Engineer: The target is a bacterial DUF4286 domain-containing protein.

Target sequence: MILYNVTVSIDASIEENWLNWMRQKHINDVLNTGCFKEARLSRVNGEEEGGVTYAITYFAPTVDLYEEYQKEHAIVLQQEHTELFGGKFAAFRTILNVIEEFKR

Starting minibinder: SEERRKAKAKIAAKIFIAVLASILINYPDMKEGEEYSLKVEAATDFEGEKFTAPITATFVLKDGKIYYDGEMWLIDENGEKTLYIFRSN

Predicted starting complex, target first:
Amino acid sequence: MILYNVTVSIDASIEENWLNWMRQKHINDVLNTGCFKEARLSRVNGEEEGGVTYAITYFAPTVDLYEEYQKEHAIVLQQEHTELFGGKFAAFRTILNVIEEFKR
Amino acid sequence: SEERRKAKAKIAAKIFIAVLASILINYPDMKEGEEYSLKVEAATDFEGEKFTAPITATFVLKDGKIYYDGEMWLIDENGEKTLYIFRSN
Repeated sequence: MILYNVTVSIDASIEENWLNWMRQKHINDVLNTGCFKEARLSRVNGEEEGGVTYAITYFAPTVDLYEEYQKEHAIVLQQEHTELFGGKFAAFRTILNVIEEFKR
Repeated sequence: SEERRKAKAKIAAKIFIAVLASILINYPDMKEGEEYSLKVEAATDFEGEKFTAPITATFVLKDGKIYYDGEMWLIDENGEKTLYIFRSN
């Protein structure tokens, strides 16, 4: 399983608009590609200097589905985000391959 | 250089934030006092440069806070490895 995490720092001035768009449209558009099984939206706690940070974690069942997303869908969906909020956000994208989890 | 060293530290911190967000911060089944461990291989593209990072960490939920102790080897495109330790207060 691949976890595709997008950490987004946004200007506080656009937080409400950005959250509404993410919840009502963008995350669903990403899920509707069929490449991911689920998504989680989280607020990242920490020091904020005029901005707020969120993480969107998408769960891809296979590497092939993740690679299909990047090849066929990512550019268009990222351009929509940039067209609406460009200049007021920064994104950091991380791929996680979980090797082992242990519980005591 | 000092600038590159600072940039790598910032990248490592952002990768660890992604691990926390992806794995533990929103796990509602994490139980008070239980210790969880994980091993992750992370990757990111930052400003046209590719980084990979094997990470090992342990986590404990205590009094509504997540405490962690982990390490990351940040590997740049040239294969240079830098160790970062992440430990909560």

Analyst: All structures and binding changes here are computed predictions, and none is confirmed by measurement.

Engineer: What does p.Ile15Ala/p.Val19Met/p.Glu41Phe/p.Ala42Trp do to the binder? Its helix residues Ile15 and Val19 rest on target Phe92 and Leu96. On its first strand, Glu41 pairs with the backbone of target Asn97 and touches Ile99, while Ala42 grazes target residues 94–96.

Analyst: Computed binding goes down, and no reliable complex emerges. Shrinking one side chain while enlarging others may spoil the fit.

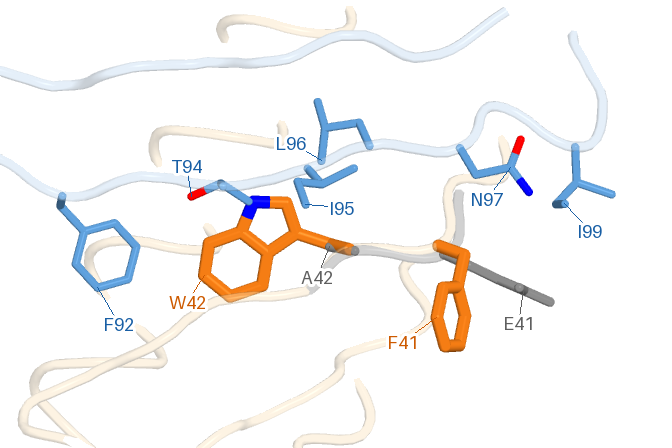
p.Glu41Phe/p.Ala42Trp near target Leu96, Asn97 and Ile99, with old side chains gray, new ones orange and target residues blue. Only one of the repeated predictions is pictured each time, with dashes for its possible hydrogen bonds; the text counts only contacts that most of the models share.

Engineer: And p.Ala21Thr/p.Ser22Met/p.Glu34Gln/p.Leu38Phe? Binder Ser22 hydrogen-bonds to target Asn5, Glu34 forms a salt bridge with target Lys103, and the others make only glancing contact.

Analyst: This design scores below the parent sequence and cannot be placed with confidence. Methionine lacks serine's hydroxyl and glutamine lacks glutamate's charge, so either loss might contribute.

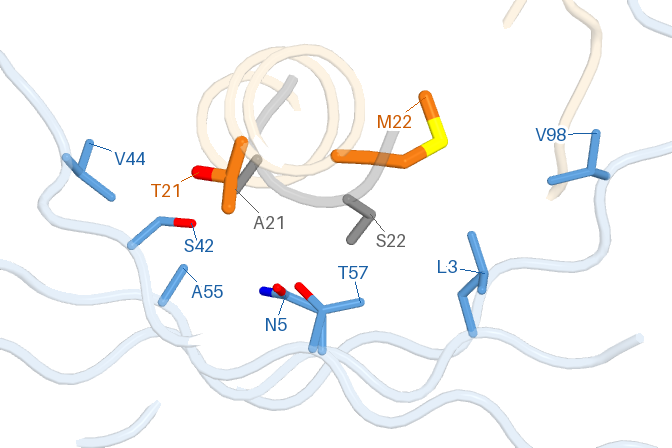
p.Ala21Thr/p.Ser22Met near target Leu3, Asn5 and Thr57.

Engineer: What about p.Ala18Leu/p.Lys31Ala/p.Ala43Ile/p.Phe46Ala? Binder Ala18 sits against target Asn5 and Thr94, Ala43 pairs with the backbone of target Ile95, and Phe46 touches target Phe92. Lys31 has no lasting partner.

Analyst: It scores below the parent sequence, with an uncertain binding mode. Leucine may crowd the helix against the target, and an aromatic contact is removed, but the effects cannot be separated.

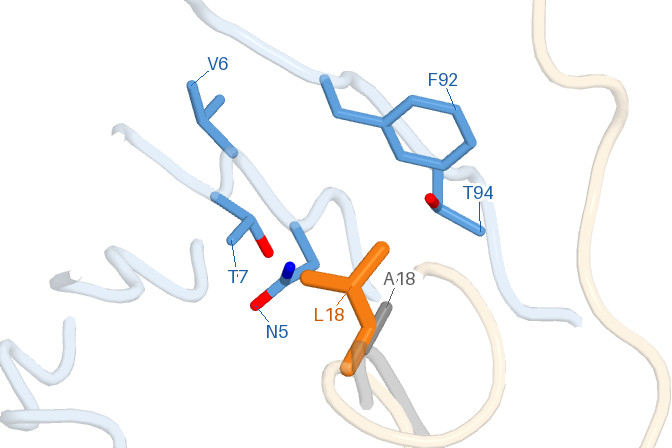
p.Ala18Leu near target Asn5, Thr7 and Thr94.

Engineer: How does p.Ile15Phe/p.Val19Phe/p.Glu41Lys/p.Ala43Glu fare? The old helix residues touch target Phe92 and Leu96, and the strand residues pair with target Asn97 and Ile95.

Analyst: Computed binding goes down. There is no dependable structure to read, though the rings could be too bulky beneath the helix.

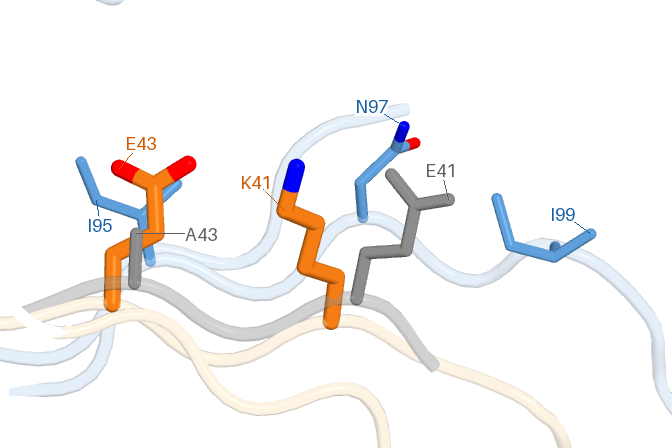
p.Glu41Lys/p.Ala43Glu beside target Ile95, Asn97 and Ile99.

Engineer: And p.Glu35Asp/p.Ser37Gln/p.Leu38Lys/p.Lys39Glu? Backbone hydrogen bonds join binder Glu35 to target Arg104, Ser37 to target Phe102, and Lys39 to target Ile99 and Glu100. Glu35 also forms a salt bridge with that arginine, while Leu38 only brushes the target.

Analyst: The design scores below the parent sequence, and its placement is unresolved. One possible cause is repulsion between the new Glu39 and target Glu100.

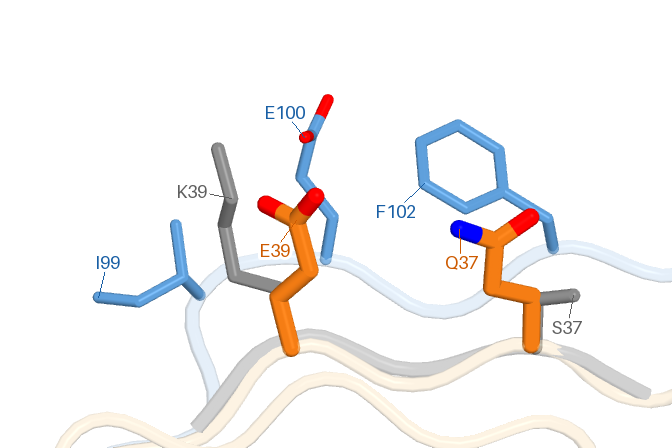
p.Ser37Gln/p.Lys39Glu beside target Ile99, Glu100 and Phe102.

Engineer: What happens with p.Ile15Pro/p.Tyr27His/p.Glu34Leu/p.Ala43Thr? In order, the old residues meet target Phe92, Glu101 (faintly), Lys103 and Ile95.

Analyst: Computed binding goes down, leaving no trustworthy complex. Proline may disrupt the middle of the helix, and leucine cannot keep the salt bridge.

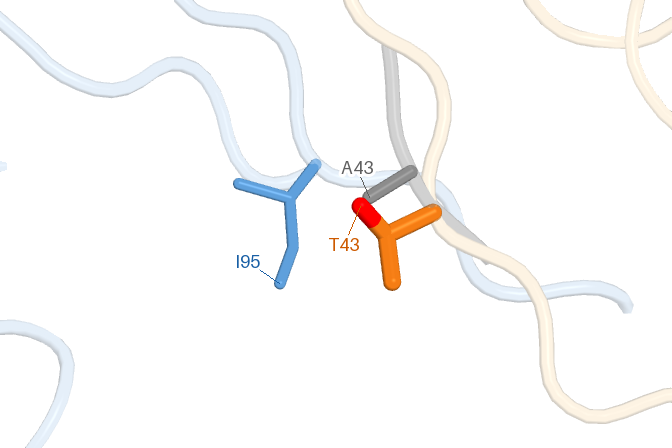
p.Ala43Thr beside target Ile95.

Engineer: How about p.Lys14Arg/p.Glu34Gln/p.Leu38Lys/p.Ala43Phe? Binder Lys14 lies against target Phe92, Glu34 and Ala43 engage target Lys103 and Ile95, and Leu38 skims target Glu100 and Glu101.

Analyst: It scores about level with the parent sequence, which is retained. The binder sits differently, with Arg14 hydrogen-bonding to target Ser9 and Ile10 and forming a salt bridge with target Asp11. The bonds to target Lys103 and Ile95 disappear, so gains may offset losses.

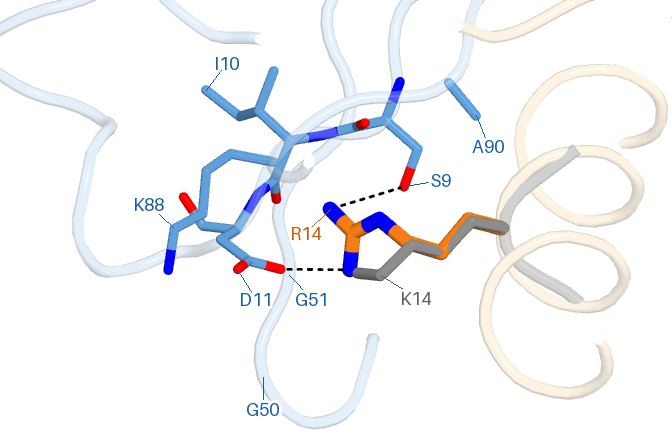
p.Lys14Arg near target Ser9, Ile10 and Asp11.

Engineer: What does p.Ile23Val do alone? That helix isoleucine contacts target Leu3.

Analyst: Computed binding goes down, and the binding mode becomes uncertain. Valine is just one carbon smaller, which suggests that this hydrophobic contact needs isoleucine's reach.

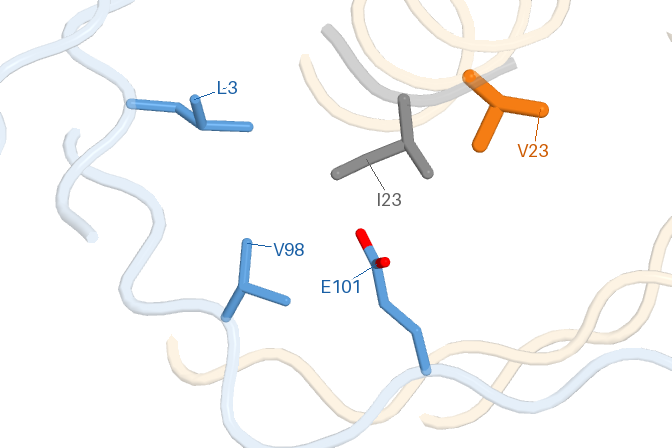
p.Ile23Val near target Leu3, Val98 and Glu101.

Engineer: And p.Tyr27Phe? This loop tyrosine lightly touches target Glu101.

Analyst: It scores below the parent sequence, without a reliable placement. Only the hydroxyl is removed, so a polar interaction may matter, although such a faint contact does not really explain the result.

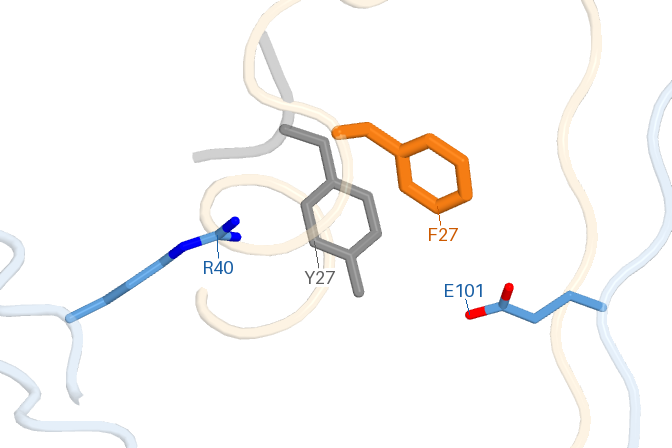
p.Tyr27Phe near target Arg40 and Glu101.

Engineer: What about p.Asn26Ile? The asparagine, at the end of the helix, hydrogen-bonds to target Ser42.

Analyst: Computed binding goes up sharply, and this becomes the parent sequence. Ile26 nestles against target Leu3 and Val98. Binder Ile15, Leu24 and Ile25 also gain contacts with target Thr94, Arg40 and Leu3, respectively. A nonpolar side chain probably suits this hydrophobic patch better than an amide, which is costly to strip of water, and helps the helix settle.

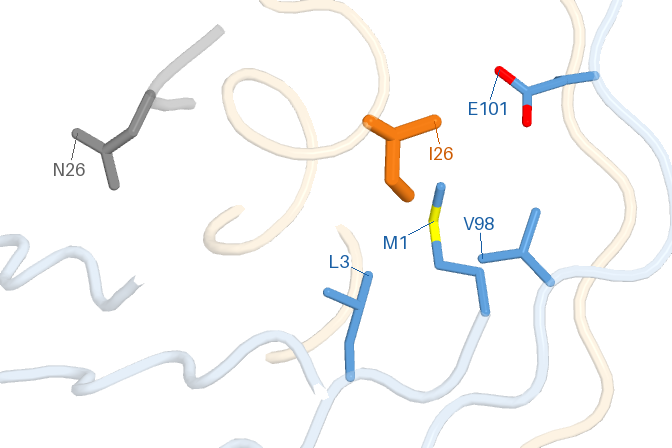
p.Asn26Ile near target Met1, Leu3 and Val98.

Engineer: From that parent, how does p.Ala18Leu/p.Leu24Val/p.Ala43Ser/p.Asp45Pro fare? Binder Ala18 meets target Asn5 and Thr94. The others meet target Arg40, Ile95 and, marginally, Arg93.

Analyst: It scores far below the parent sequence, with no convincing complex. Both designs containing Leu18 lose ground, consistent with crowding, but proline could equally distort the strand.

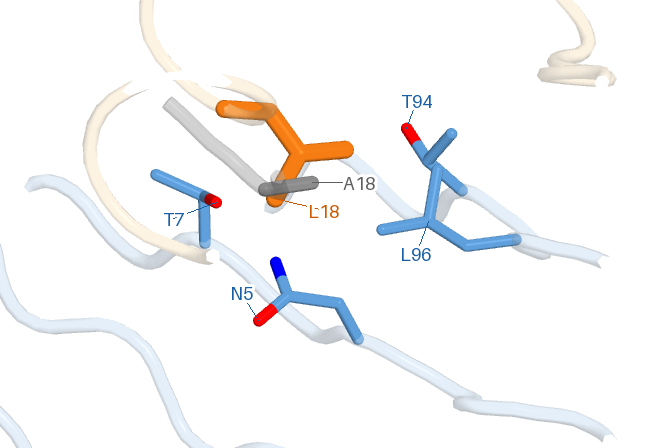
p.Ala18Leu near target Asn5, Thr94 and Leu96.

Engineer: And p.Ile26Leu/p.Glu35Gly/p.Tyr36Arg/p.Val40Ala? Binder Ile26 covers target Leu3 and Val98, Glu35 pairs with target Arg104, Tyr36 leans on target Lys103, and Val40 touches target Leu96 and Val98.

Analyst: Computed binding goes down steeply, and the contacts cannot be read reliably. Alanine may leave a hydrophobic gap, and arginine may repel target Lys103. Leu26 cannot be judged separately.

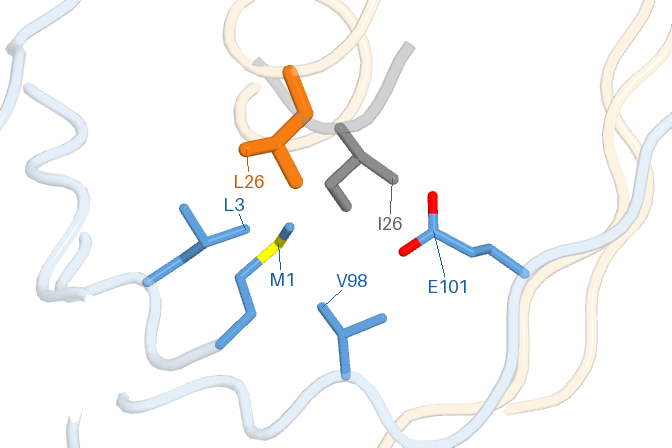
p.Ile26Leu near target Leu3 and Val98.

Engineer: What does p.Ala43Thr do by itself? The alanine bonds to target Ile95, backbone to backbone.

Analyst: Computed binding is essentially unchanged, so the parent sequence stays. Threonine keeps that bond, presumably because it needs no particular side chain. Binder Ser22 gains contact with target Leu3, while Glu41 loses its contact with target Ile99.

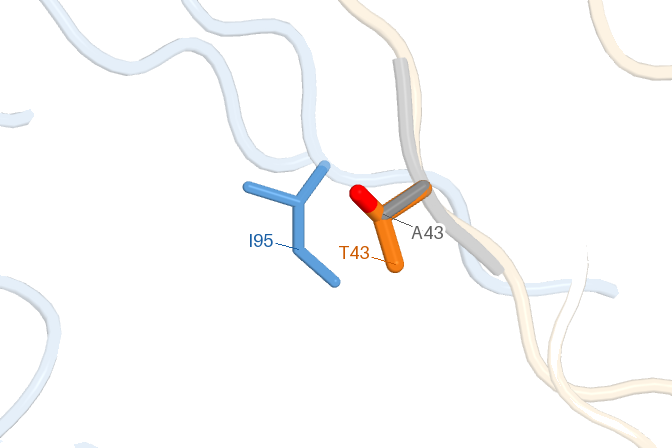
p.Ala43Thr next to target Ile95.

Engineer: How about p.Lys14His/p.Tyr27Phe/p.Glu41Thr/p.Ala42Ile? Binder Lys14 and Tyr27 rest on target Phe92 and Glu101, Glu41 meets target Asn97 and Ile99, and Ala42 grazes target residues 94–96.

Analyst: This design scores far below the parent sequence and has no well-defined placement. Phe27 was unfavorable alone in the starting design, so it plausibly contributes.

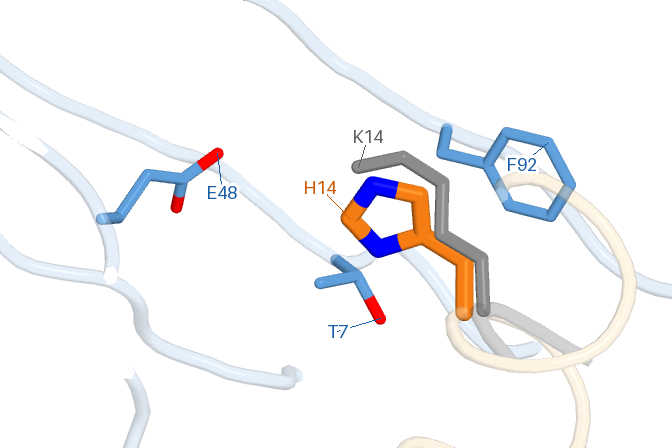
p.Lys14His near target Thr7, Glu48 and Phe92.

Engineer: And p.Ile15Trp/p.Tyr27Gln/p.Tyr36Phe/p.Leu38Ser? Binder Ile15 contacts target Phe92 and Thr94, the tyrosines touch target Glu101 and Lys103, and Leu38 makes marginal contact.

Analyst: Computed binding goes down by a wide margin, with no credible complex. Tryptophan may not fit in isoleucine's space, and replacing the tyrosines could add to the cost.

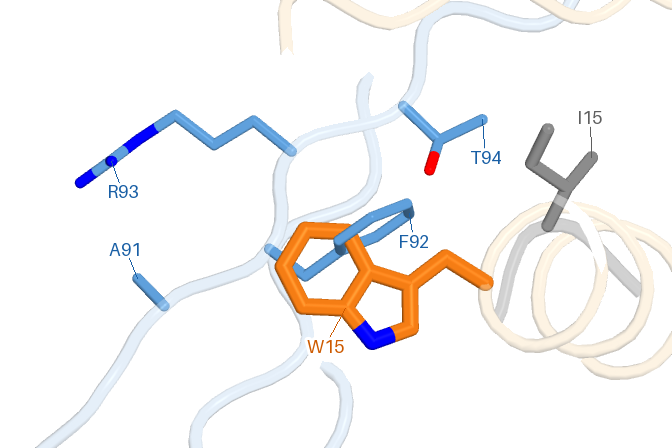
p.Ile15Trp near target Phe92 and Thr94.

Engineer: What happens with p.Leu24Pro/p.Ser37Ile/p.Ala43Thr/p.Ile66Leu? Binder Leu24 touches target Arg40, Ser37 pairs with and lies against target Phe102, and Ala43 pairs with target Ile95. Ile66, on the third strand, has no persistent target contact.

Analyst: It scores above the parent sequence and replaces it. Ile37 keeps the backbone bond and now touches target Arg104 as well as Phe102. Pro24 and Thr43 retain their partners, and Leu66 still has none. Binder Ser22 and Glu35 gain packing against target Leu3 and Arg104, while Val40 loses target Leu96.

Isoleucine favors strands and offers more nonpolar surface, so Ile37 is a plausible contributor. However, only Thr43 has been isolated, and it was neutral.

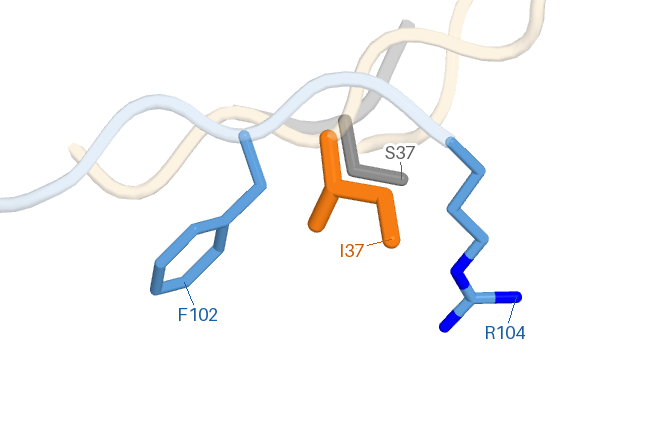
p.Ser37Ile beside target Phe102 and Arg104.

Engineer: From there, what about p.Lys14Leu/p.Ile37Thr/p.Val40Pro/p.Thr43Val? Binder Ile37 meets target Phe102 and Arg104, and the others meet target Phe92, Val98 and Ile95, respectively.

Analyst: Computed binding goes down, so the parent sequence stays. Leu14 and Val43 keep their contacts, but Thr37 no longer reaches target Arg104. Binder Pro40 and Ile26 lose target Val98, and Lys39 loses its backbone bonds to target Ile99 and Glu100. Proline may be distorting the paired strand, though it is not tested alone.

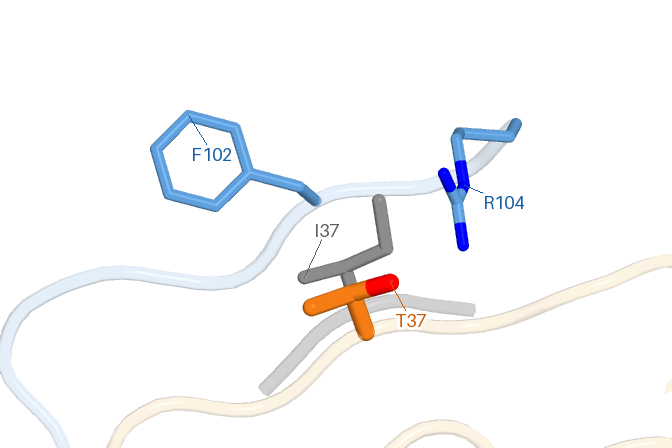
p.Ile37Thr beside target Phe102 and Arg104.

Engineer: Which design ranks highest overall?

Analyst: The one carrying p.Leu24Pro/p.Asn26Ile/p.Ser37Ile/p.Ala43Thr/p.Ile66Leu. It scores far above the start, and its interface is confidently predicted.

Its sequence: SEERRKAKAKIAAKIFIAVLASIPIIYPDMKEGEEYILKVEATTDFEGEKFTAPITATFVLKDGKLYYDGEMWLIDENGEKTLYIFRSN

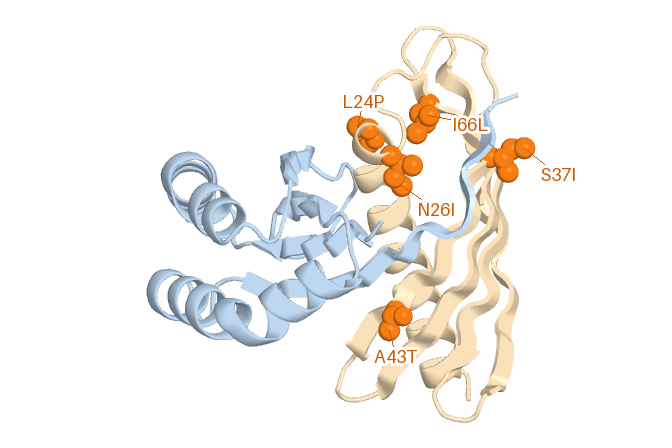
The whole complex, with the target pale blue, the binder pale orange and side chains that differ from the start as orange spheres.

Engineer: What does this target want from a binder?

Analyst: The predictions favor a strand that pairs with the target's backbone from Ile95 to Arg104, through binder positions 43, 41, 39, 37 and the adjoining 35, alongside a helix lying on the target's sheet.

The clearest preference is for hydrophobic side chains around target Leu3 and Val98, with isoleucine favored over asparagine at binder position 26 and over valine at 23. Tyrosine is preferred to phenylalanine at 27, alanine or threonine serves at 43, and isoleucine may help at 37. The best design also surrounds target Phe92 with binder Lys14, Ile15, Thr44 and Phe46, and matches target Lys103 and Arg104 with acidic Glu34 and Glu35.

More tentatively, since these mutations came in groups, the predictions disfavor bulkier side chains at binder positions 15, 18 and 19, and proline in mid-helix or in the pairing strand, although it is tolerated at 24, near the helix's end.